Minibinder variants against a cupin type-2 domain protein

The target is a cupin type-2 domain-containing protein from Bacteroidota, and the sequence used here may be a single domain of it. The binding site takes in strands and loops from both ends of the chain, combining several lysines with a group of phenylalanines near the C-terminus.

Target sequence: MEKITNPNVKLLAKGELFNAKQMAAKAGELLPKHKANKESVLVVLEGECVLTLADTEHTLKQGDSFIVPSEIVHQIKVVKDFRAVHIMTNDIEFKFFK

The starting binder, a helical minibinder of 92 residues: GQELANMLAAAIFILNSLKLHVEAPKQKRAIKRAIRKIQALKNAVHAAASVTERERRRTLAKGRKILRKLHKAVSSRTVKRQIENWIEYLAQ

Co-folded model of the target and the binder:
């Protein structure tokens, strides 16, 4: 089983409804597999990743924005040293998978 | 094994995320303590050449105990529910 690596995460902004977090990870890293009970926005600032949703894959590069749908298990594999902003509601809940 | 280490890593990830949203200093310290204890479990898994099913169950039980203690220490319903989800995850 491939090693899971946690991204480096810091809080960028928090309002009444939303928060924005920066996440960063290095090329080759596989981030934790999870789903959320609400959708969120991922904006890639630097690098490249492949986001796998059930049966589909999405290559995301610098400047790309992506709506991460609710209730669909997804996982990010980092292709090039990656930095992104993840915007979510403050009450979002995550479940993680092996 | 690697599977067990991955489960513990995911728990640490969500606890670090929850820590960013908890303002009360005492509760934030409780989350940090839980992270350190789970990190120690993960480190022990990595140091072992192999992990028996009995050792796996014991490790997960220790993880759940750490999370149950944290559950009592935090007050937010949202944070408590996230911890409950993790206790359930570690029961597998």

All structures are computed, and every outcome is a prediction from a modelled interface, not a measurement. Each round alters the current lead and is compared with it.

Round 1 changes phenylalanine 13 to isoleucine in helix 1, and the variant ranks far lower. The original ring rests against target Asn6, Pro7, Pro32 and Phe96. The variant cannot be placed reliably, but a shorter, branched side chain plausibly fails to span this patch.

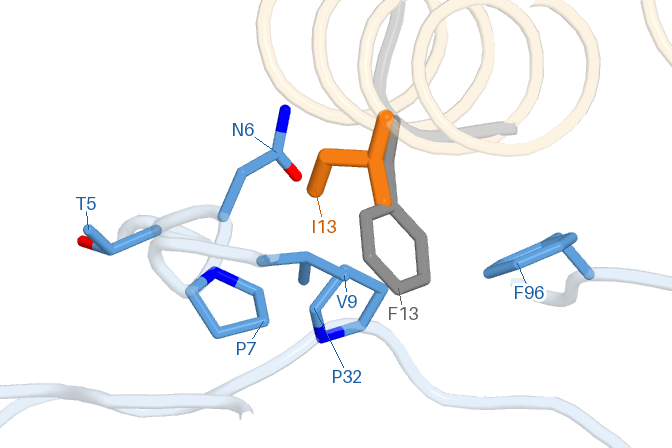
Phenylalanine 13 to isoleucine, overlaid on the earlier pose near target Pro7, Pro32 and Phe96, with the old side chain gray, the new one orange and target residues blue. In every panel, a dashed line is a polar contact in that particular model; only those that persist from model to model count as bonds in the text.

In round 2, glutamine 82 to tryptophan in helix 4 scores below the lead. The glutamine lies against target Glu93 and hydrogen bonds to the backbone of target Phe94. The variant's pose is uncertain, though a bulky indole may fit poorly where an amide meets the backbone.

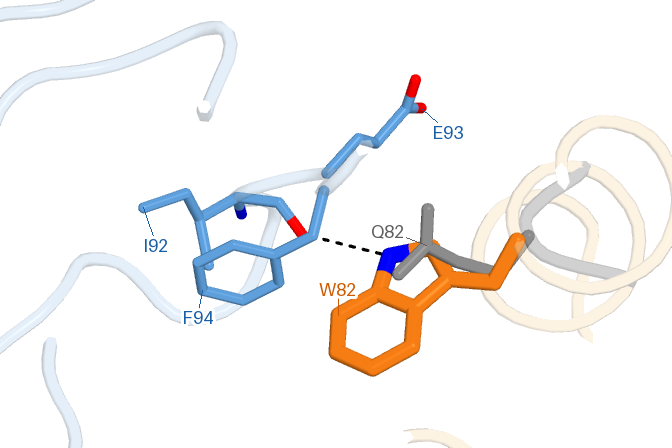
Glutamine 82 to tryptophan, beside target Ile92, Glu93 and Phe94.

Round 3 tries glutamine 82 to arginine, and the modelled interface deteriorates sharply. No dependable pose emerges, even though target Glu93 offers an opposite charge. Size and hydrogen-bond geometry may matter more here than charge pairing.

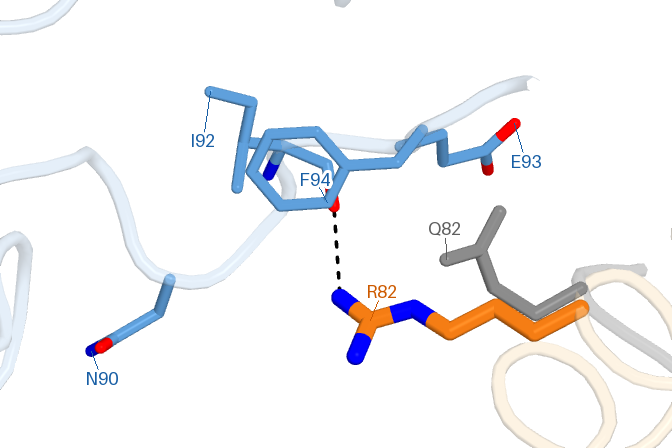
Glutamine 82 to arginine, with target Asn90, Ile92, Glu93 and Phe94.

With alanine 9 to aspartate in helix 1, round 4 ranks far lower. The alanine's backbone hydrogen bonds to target Asn6, so its methyl group sits close to the target. The variant has no trustworthy placement, perhaps because a carboxylate is costly to bury there.

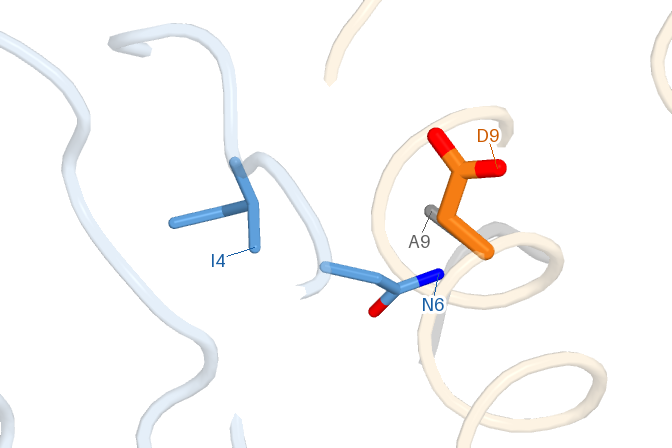
Alanine 9 to aspartate, near target Ile4 and Asn6.

Round 5 changes phenylalanine 13 to tryptophan and scores about level with the lead, so it is not kept. The indole retains the old partners and also reaches target Val9 and His34. Either aromatic ring seems to serve, with no evident reward for the extra reach.

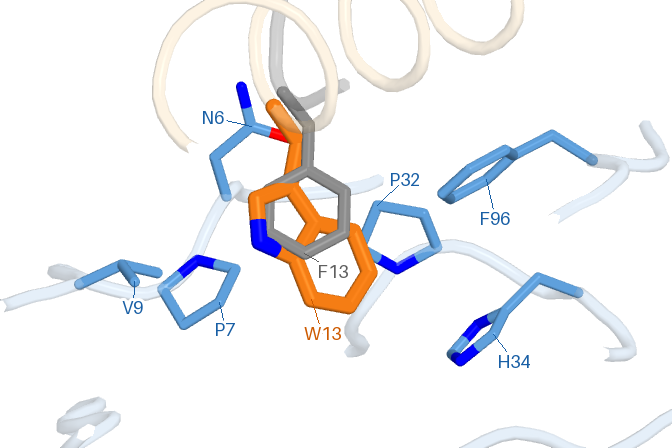
Phenylalanine 13 to tryptophan, among target Pro7, Val9, Pro32, His34 and Phe96.

In round 6, glutamate 3 to glutamine, early in helix 1, ranks lower. The glutamate touches target Met1 and forms a salt bridge with target Lys98. The variant's position is unresolved, but losing a negative charge may hurt where binder Arg56 also lies near that lysine.

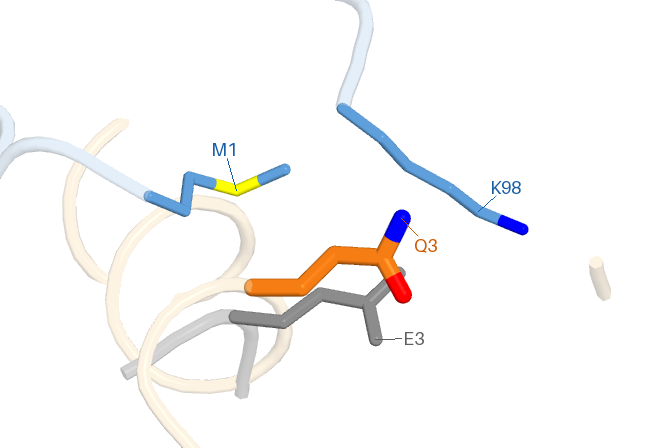
Glutamate 3 to glutamine, with target Met1 and Lys98.

Round 7 changes histidine 21 to aspartate in helix 1, and the modelled interface improves greatly. The histidine contacts target Asn19 and hydrogen bonds to target Lys21. The aspartate forms a salt bridge with that lysine and a backbone hydrogen bond to target Lys14, while binder Ser17 gains a backbone hydrogen bond to target Lys21. A short acid appears well suited to these lysine-bearing strands. This variant becomes the current lead.

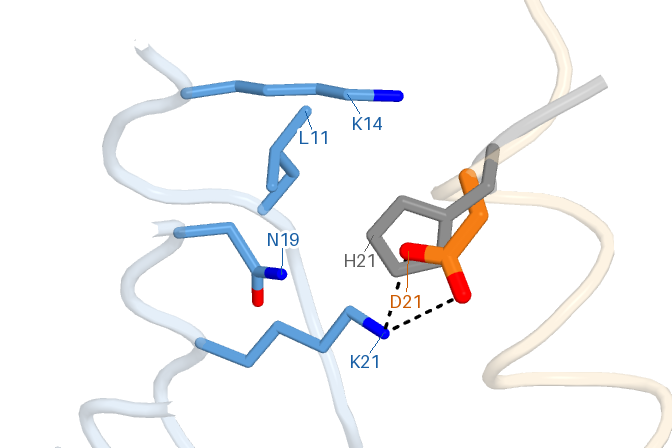
Histidine 21 to aspartate, near target Lys14, Asn19 and Lys21.

Round 8 combines glutamine 2 to tyrosine, leucine 20 to phenylalanine and aspartate 21 to glutamate, all in helix 1, and scores far below the lead. The tyrosine trades target Met1 for Glu2, and the phenylalanine keeps the leucine's partners. The glutamate forms salt bridges with target Lys14 and Lys21, but the backbone hydrogen bonds gained in round 7 disappear. The longer acid may disturb a close fit, although no single change can be blamed.

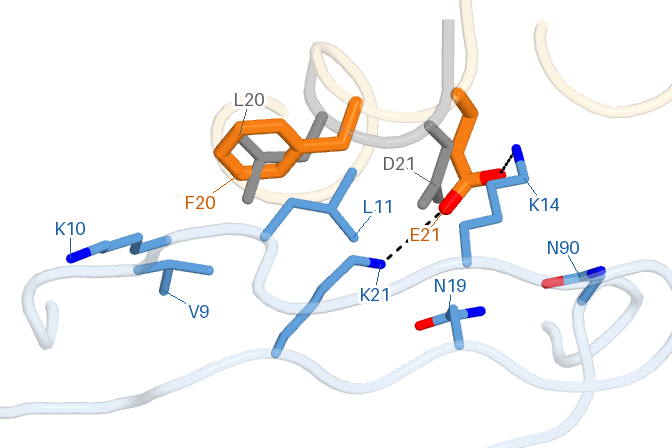
Leucine 20 to phenylalanine and aspartate 21 to glutamate, with target Val9, Lys10, Leu11, Lys14 and Lys21.

Tyrosine 89 to phenylalanine in helix 4 leaves the ranking essentially unchanged in round 9, and the lead stays. The ring still lies against target Phe96 and Phe97 and now meets Lys98 as well, suggesting that the hydroxyl is dispensable.

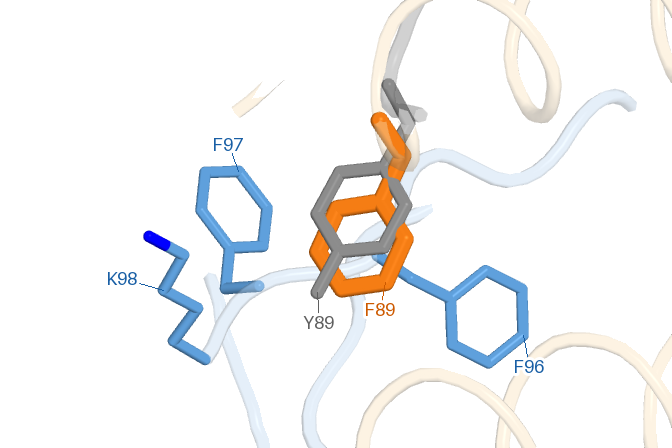
Tyrosine 89 to phenylalanine, beside target Phe96, Phe97 and Lys98.

Round 10, aspartate 21 to asparagine, ranks lower. The backbone hydrogen bond to target Lys14 survives, but the salt bridge to target Lys21 becomes an ordinary hydrogen bond, and binder Ser17 loses its backbone bond to that lysine. Since the two side chains are almost the same size, the comparison points to the value of the charge.

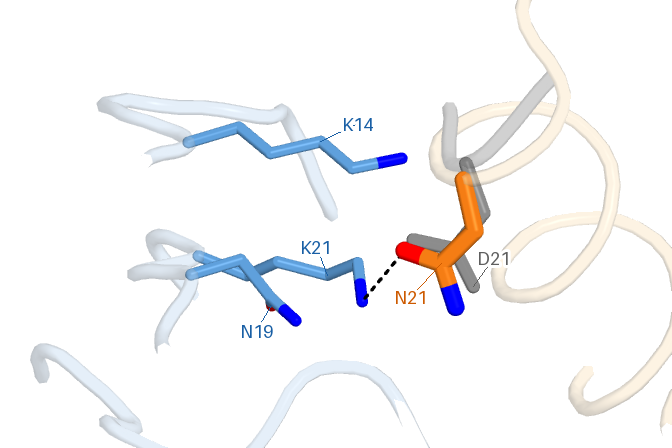
Aspartate 21 to asparagine, with target Lys14, Asn19 and Lys21.

In round 11, tyrosine 89 to methionine scores on a par with the lead and is not retained. The methionine leaves target Phe96, keeps Phe97 and picks up Lys98. A flexible hydrophobic side chain can apparently stand in for the ring.

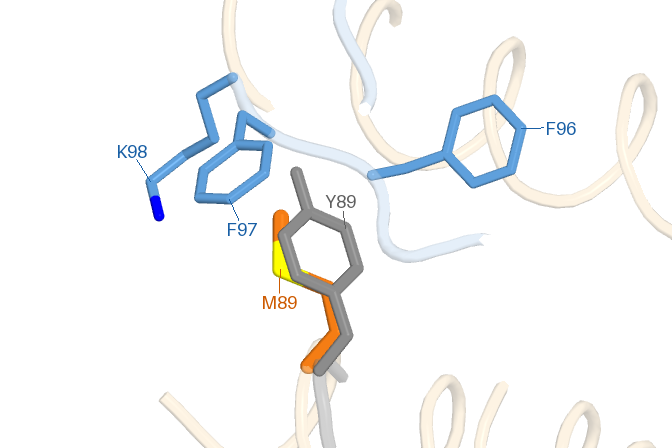
Tyrosine 89 to methionine, near target Phe96, Phe97 and Lys98.

Round 12 changes isoleucine 14 to tyrosine in helix 1, and the modelled interface holds steady, leaving the lead in place. The tyrosine keeps contact with target Phe94 and Phe96 and adds a hydrogen bond to target His34. Binder Ala10 and Phe13 lose touch with target Phe96, however, which may cancel the gain.

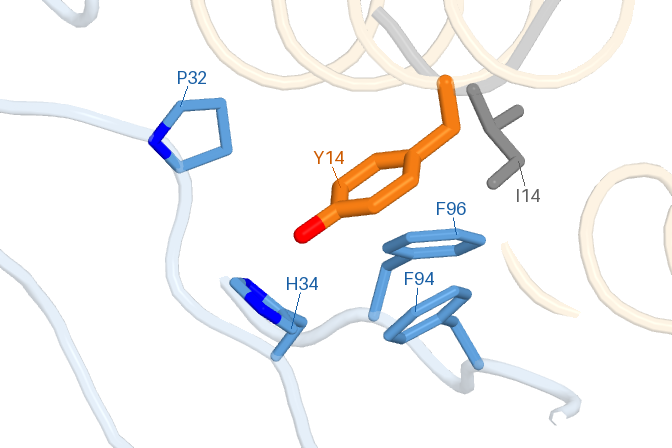
Isoleucine 14 to tyrosine, among target Pro32, His34, Phe94 and Phe96.

Round 13 brings together isoleucine 14 to glutamine, glutamine 82 to asparagine and tyrosine 89 to phenylalanine, and the variant ranks higher. The asparagine hydrogen bonds to the target backbone at Ile92 as well as Phe94, and binder Asn85 gains a bond to the same Phe94 backbone. The new glutamine touches target Phe96 but not Phe94, the phenylalanine keeps the tyrosine's partners, and binder Glu3 loses its salt bridge. Better backbone pairing is a plausible cause, though the asparagine is never tested alone. All three changes carry forward.

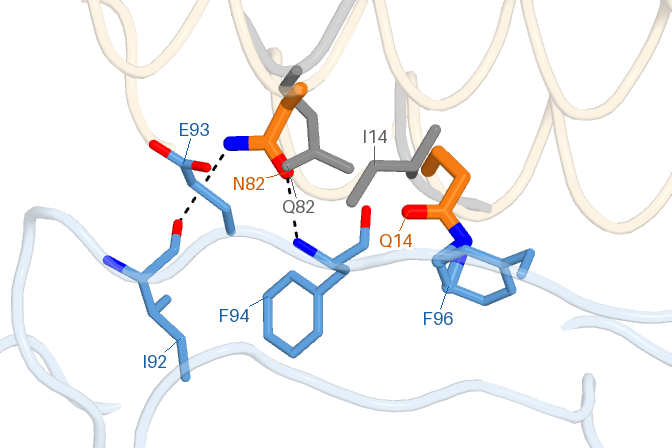
Glutamine 82 to asparagine and isoleucine 14 to glutamine, with target Ile92, Glu93, Phe94 and Phe96.

In round 14, serine 17 to asparagine, alanine 49 to proline and serine 76 to aspartate together rank about even with the new lead and are not kept. Position 17 in helix 1 gives up its hydrogen bonds to target Lys21 and only grazes the surface. The other two sit in loops with no lasting target contact. The contacts do not explain why the lost bonds cost so little.

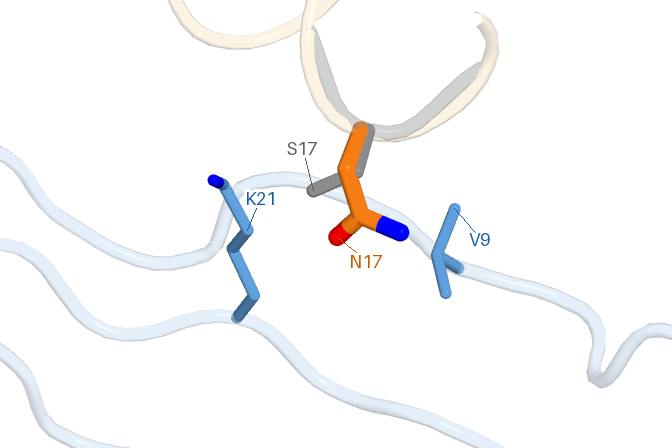
Serine 17 to asparagine, near target Val9 and Lys21.

Round 15 changes glutamine 2 to isoleucine, phenylalanine 13 to methionine and aspartate 21 to asparagine, and the modelled interface deteriorates. The isoleucine keeps target Met1 and Lys3, whereas the methionine holds target Pro7 and Pro32 but loses Asn6 and Phe96. The asparagine again forfeits the salt bridge to target Lys21. That change is unfavorable alone, so the part played by the others is unclear.

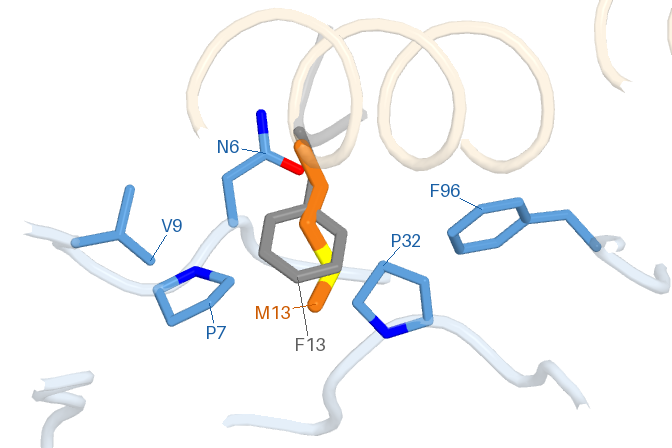
Phenylalanine 13 to methionine, with target Asn6, Pro7, Pro32 and Phe96.

In round 16, tryptophan 86 to leucine in helix 4 scores far above the lead. Both side chains contact target Phe96, and the differences appear in helix 1, where binder Ala9 gains target Ile4 and binder Phe13 exchanges target Asn6 for His34. The smaller residue may let the helices settle more comfortably on the target, though these modest shifts do not fully explain so large a gain. The variant becomes the current lead.

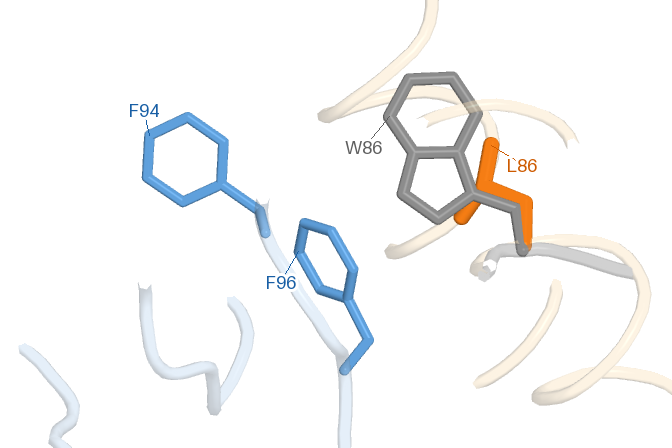
Tryptophan 86 to leucine, beside target Phe94 and Phe96.

Round 17 combines glutamine 2 to tryptophan, alanine 9 to threonine and asparagine 16 to tyrosine in helix 1, with no real movement in rank. The tryptophan swaps target Met1 for Glu2, the threonine adds target Thr5 and a backbone hydrogen bond to target Asn6, and position 16 remains at the fringe. Binder Glu3 regains its salt bridge. The set seems tolerated, but is not carried forward.

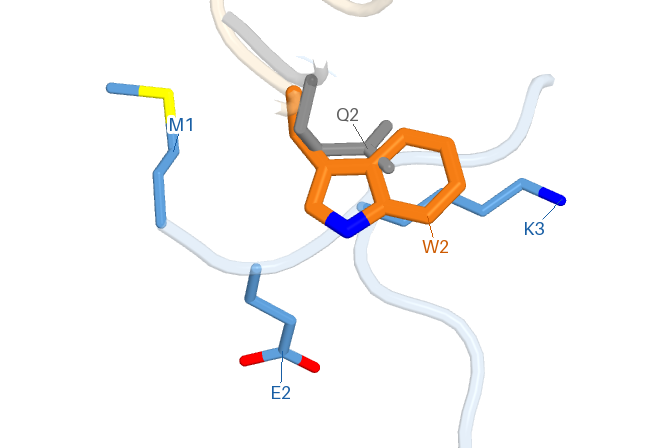
Glutamine 2 to tryptophan, with target Met1, Glu2 and Lys3.

Glutamine 14 to asparagine, in round 18, scores much like the lead, which is retained. In this lead the glutamine reaches target Phe94 and Phe96, while the shorter amide meets only the latter. Contact with target Phe94 from this position therefore seems to matter little.

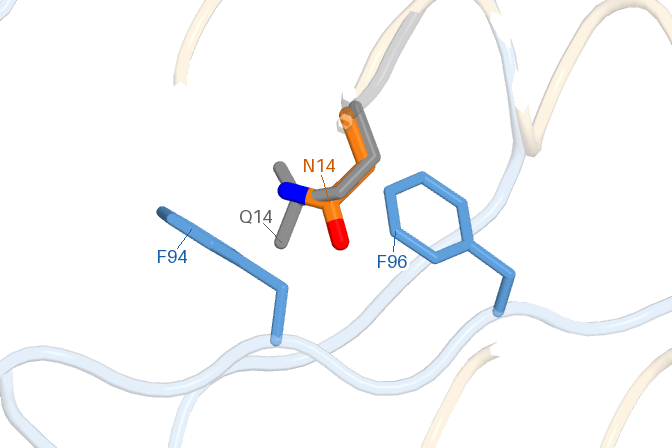
Glutamine 14 to asparagine, near target Phe94 and Phe96.

Round 19 changes alanine 10 to phenylalanine, leucine 20 to tryptophan and phenylalanine 89 to alanine, and ranks lower. In helix 1, the new phenylalanine extends to target Phe97 and Lys98, and the tryptophan hydrogen bonds to the backbone of target Val9. The alanine at 89 loses target Phe97 and scarcely reaches Phe96. Lost hydrophobic cover or crowding by the new rings could be responsible, and the round cannot separate them.

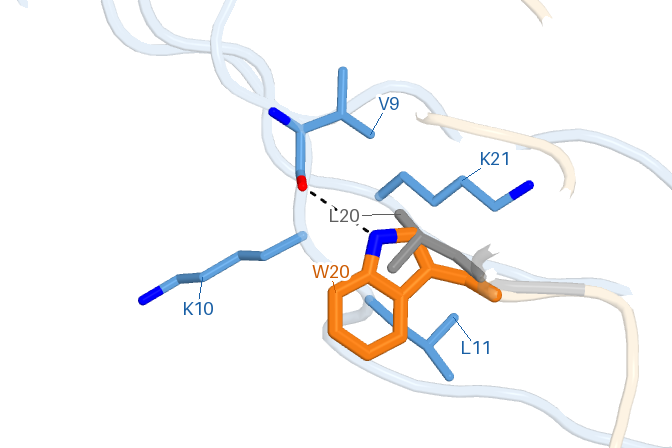
Leucine 20 to tryptophan, with target Val9, Lys10, Leu11 and Lys21.

The best design overall is the round 16 variant, which ranks far above the start and has a confidently predicted interface. It carries isoleucine 14 to glutamine, histidine 21 to aspartate, glutamine 82 to asparagine, tryptophan 86 to leucine and tyrosine 89 to phenylalanine.

Its sequence: GQELANMLAAAIFQLNSLKLDVEAPKQKRAIKRAIRKIQALKNAVHAAASVTERERRRTLAKGRKILRKLHKAVSSRTVKRNIENLIEFLAQ

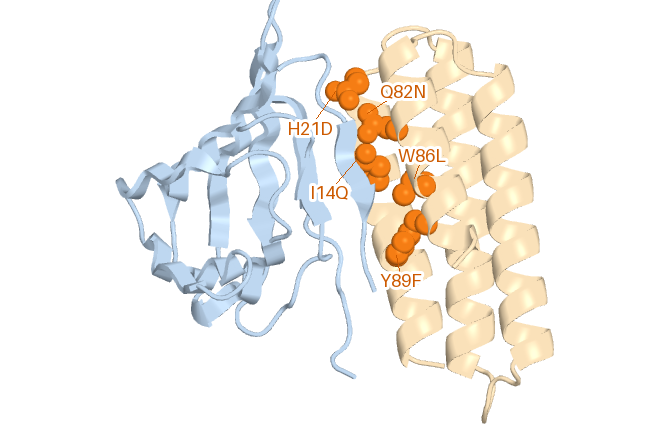
The whole final complex, with the target pale blue, the binder pale orange and side chains that differ from the start as orange spheres.

The predictions favor a binder that uses helices 1 and 4 to surround target Phe96 with mostly hydrophobic side chains, flanked by short polar ones. The clearest preferences on the binder are aspartate at 21, paired with target Lys21, leucine over tryptophan at 86, and an aromatic ring at 13 against target Pro7 and Pro32. They also favor an amide at 82 to meet the target backbone, and glutamate over glutamine at 3, although its salt bridge comes and goes. Binder position 14 is permissive, and 89 accepts tyrosine, phenylalanine or methionine.

The predictions disfavor aspartate at binder position 9, isoleucine at 13, asparagine or histidine at 21, and tryptophan or arginine at 82. Glutamate at 21, aromatic rings at 10 or 20 and alanine at 89 appear only in lower-ranking combinations, so the case against each is less certain.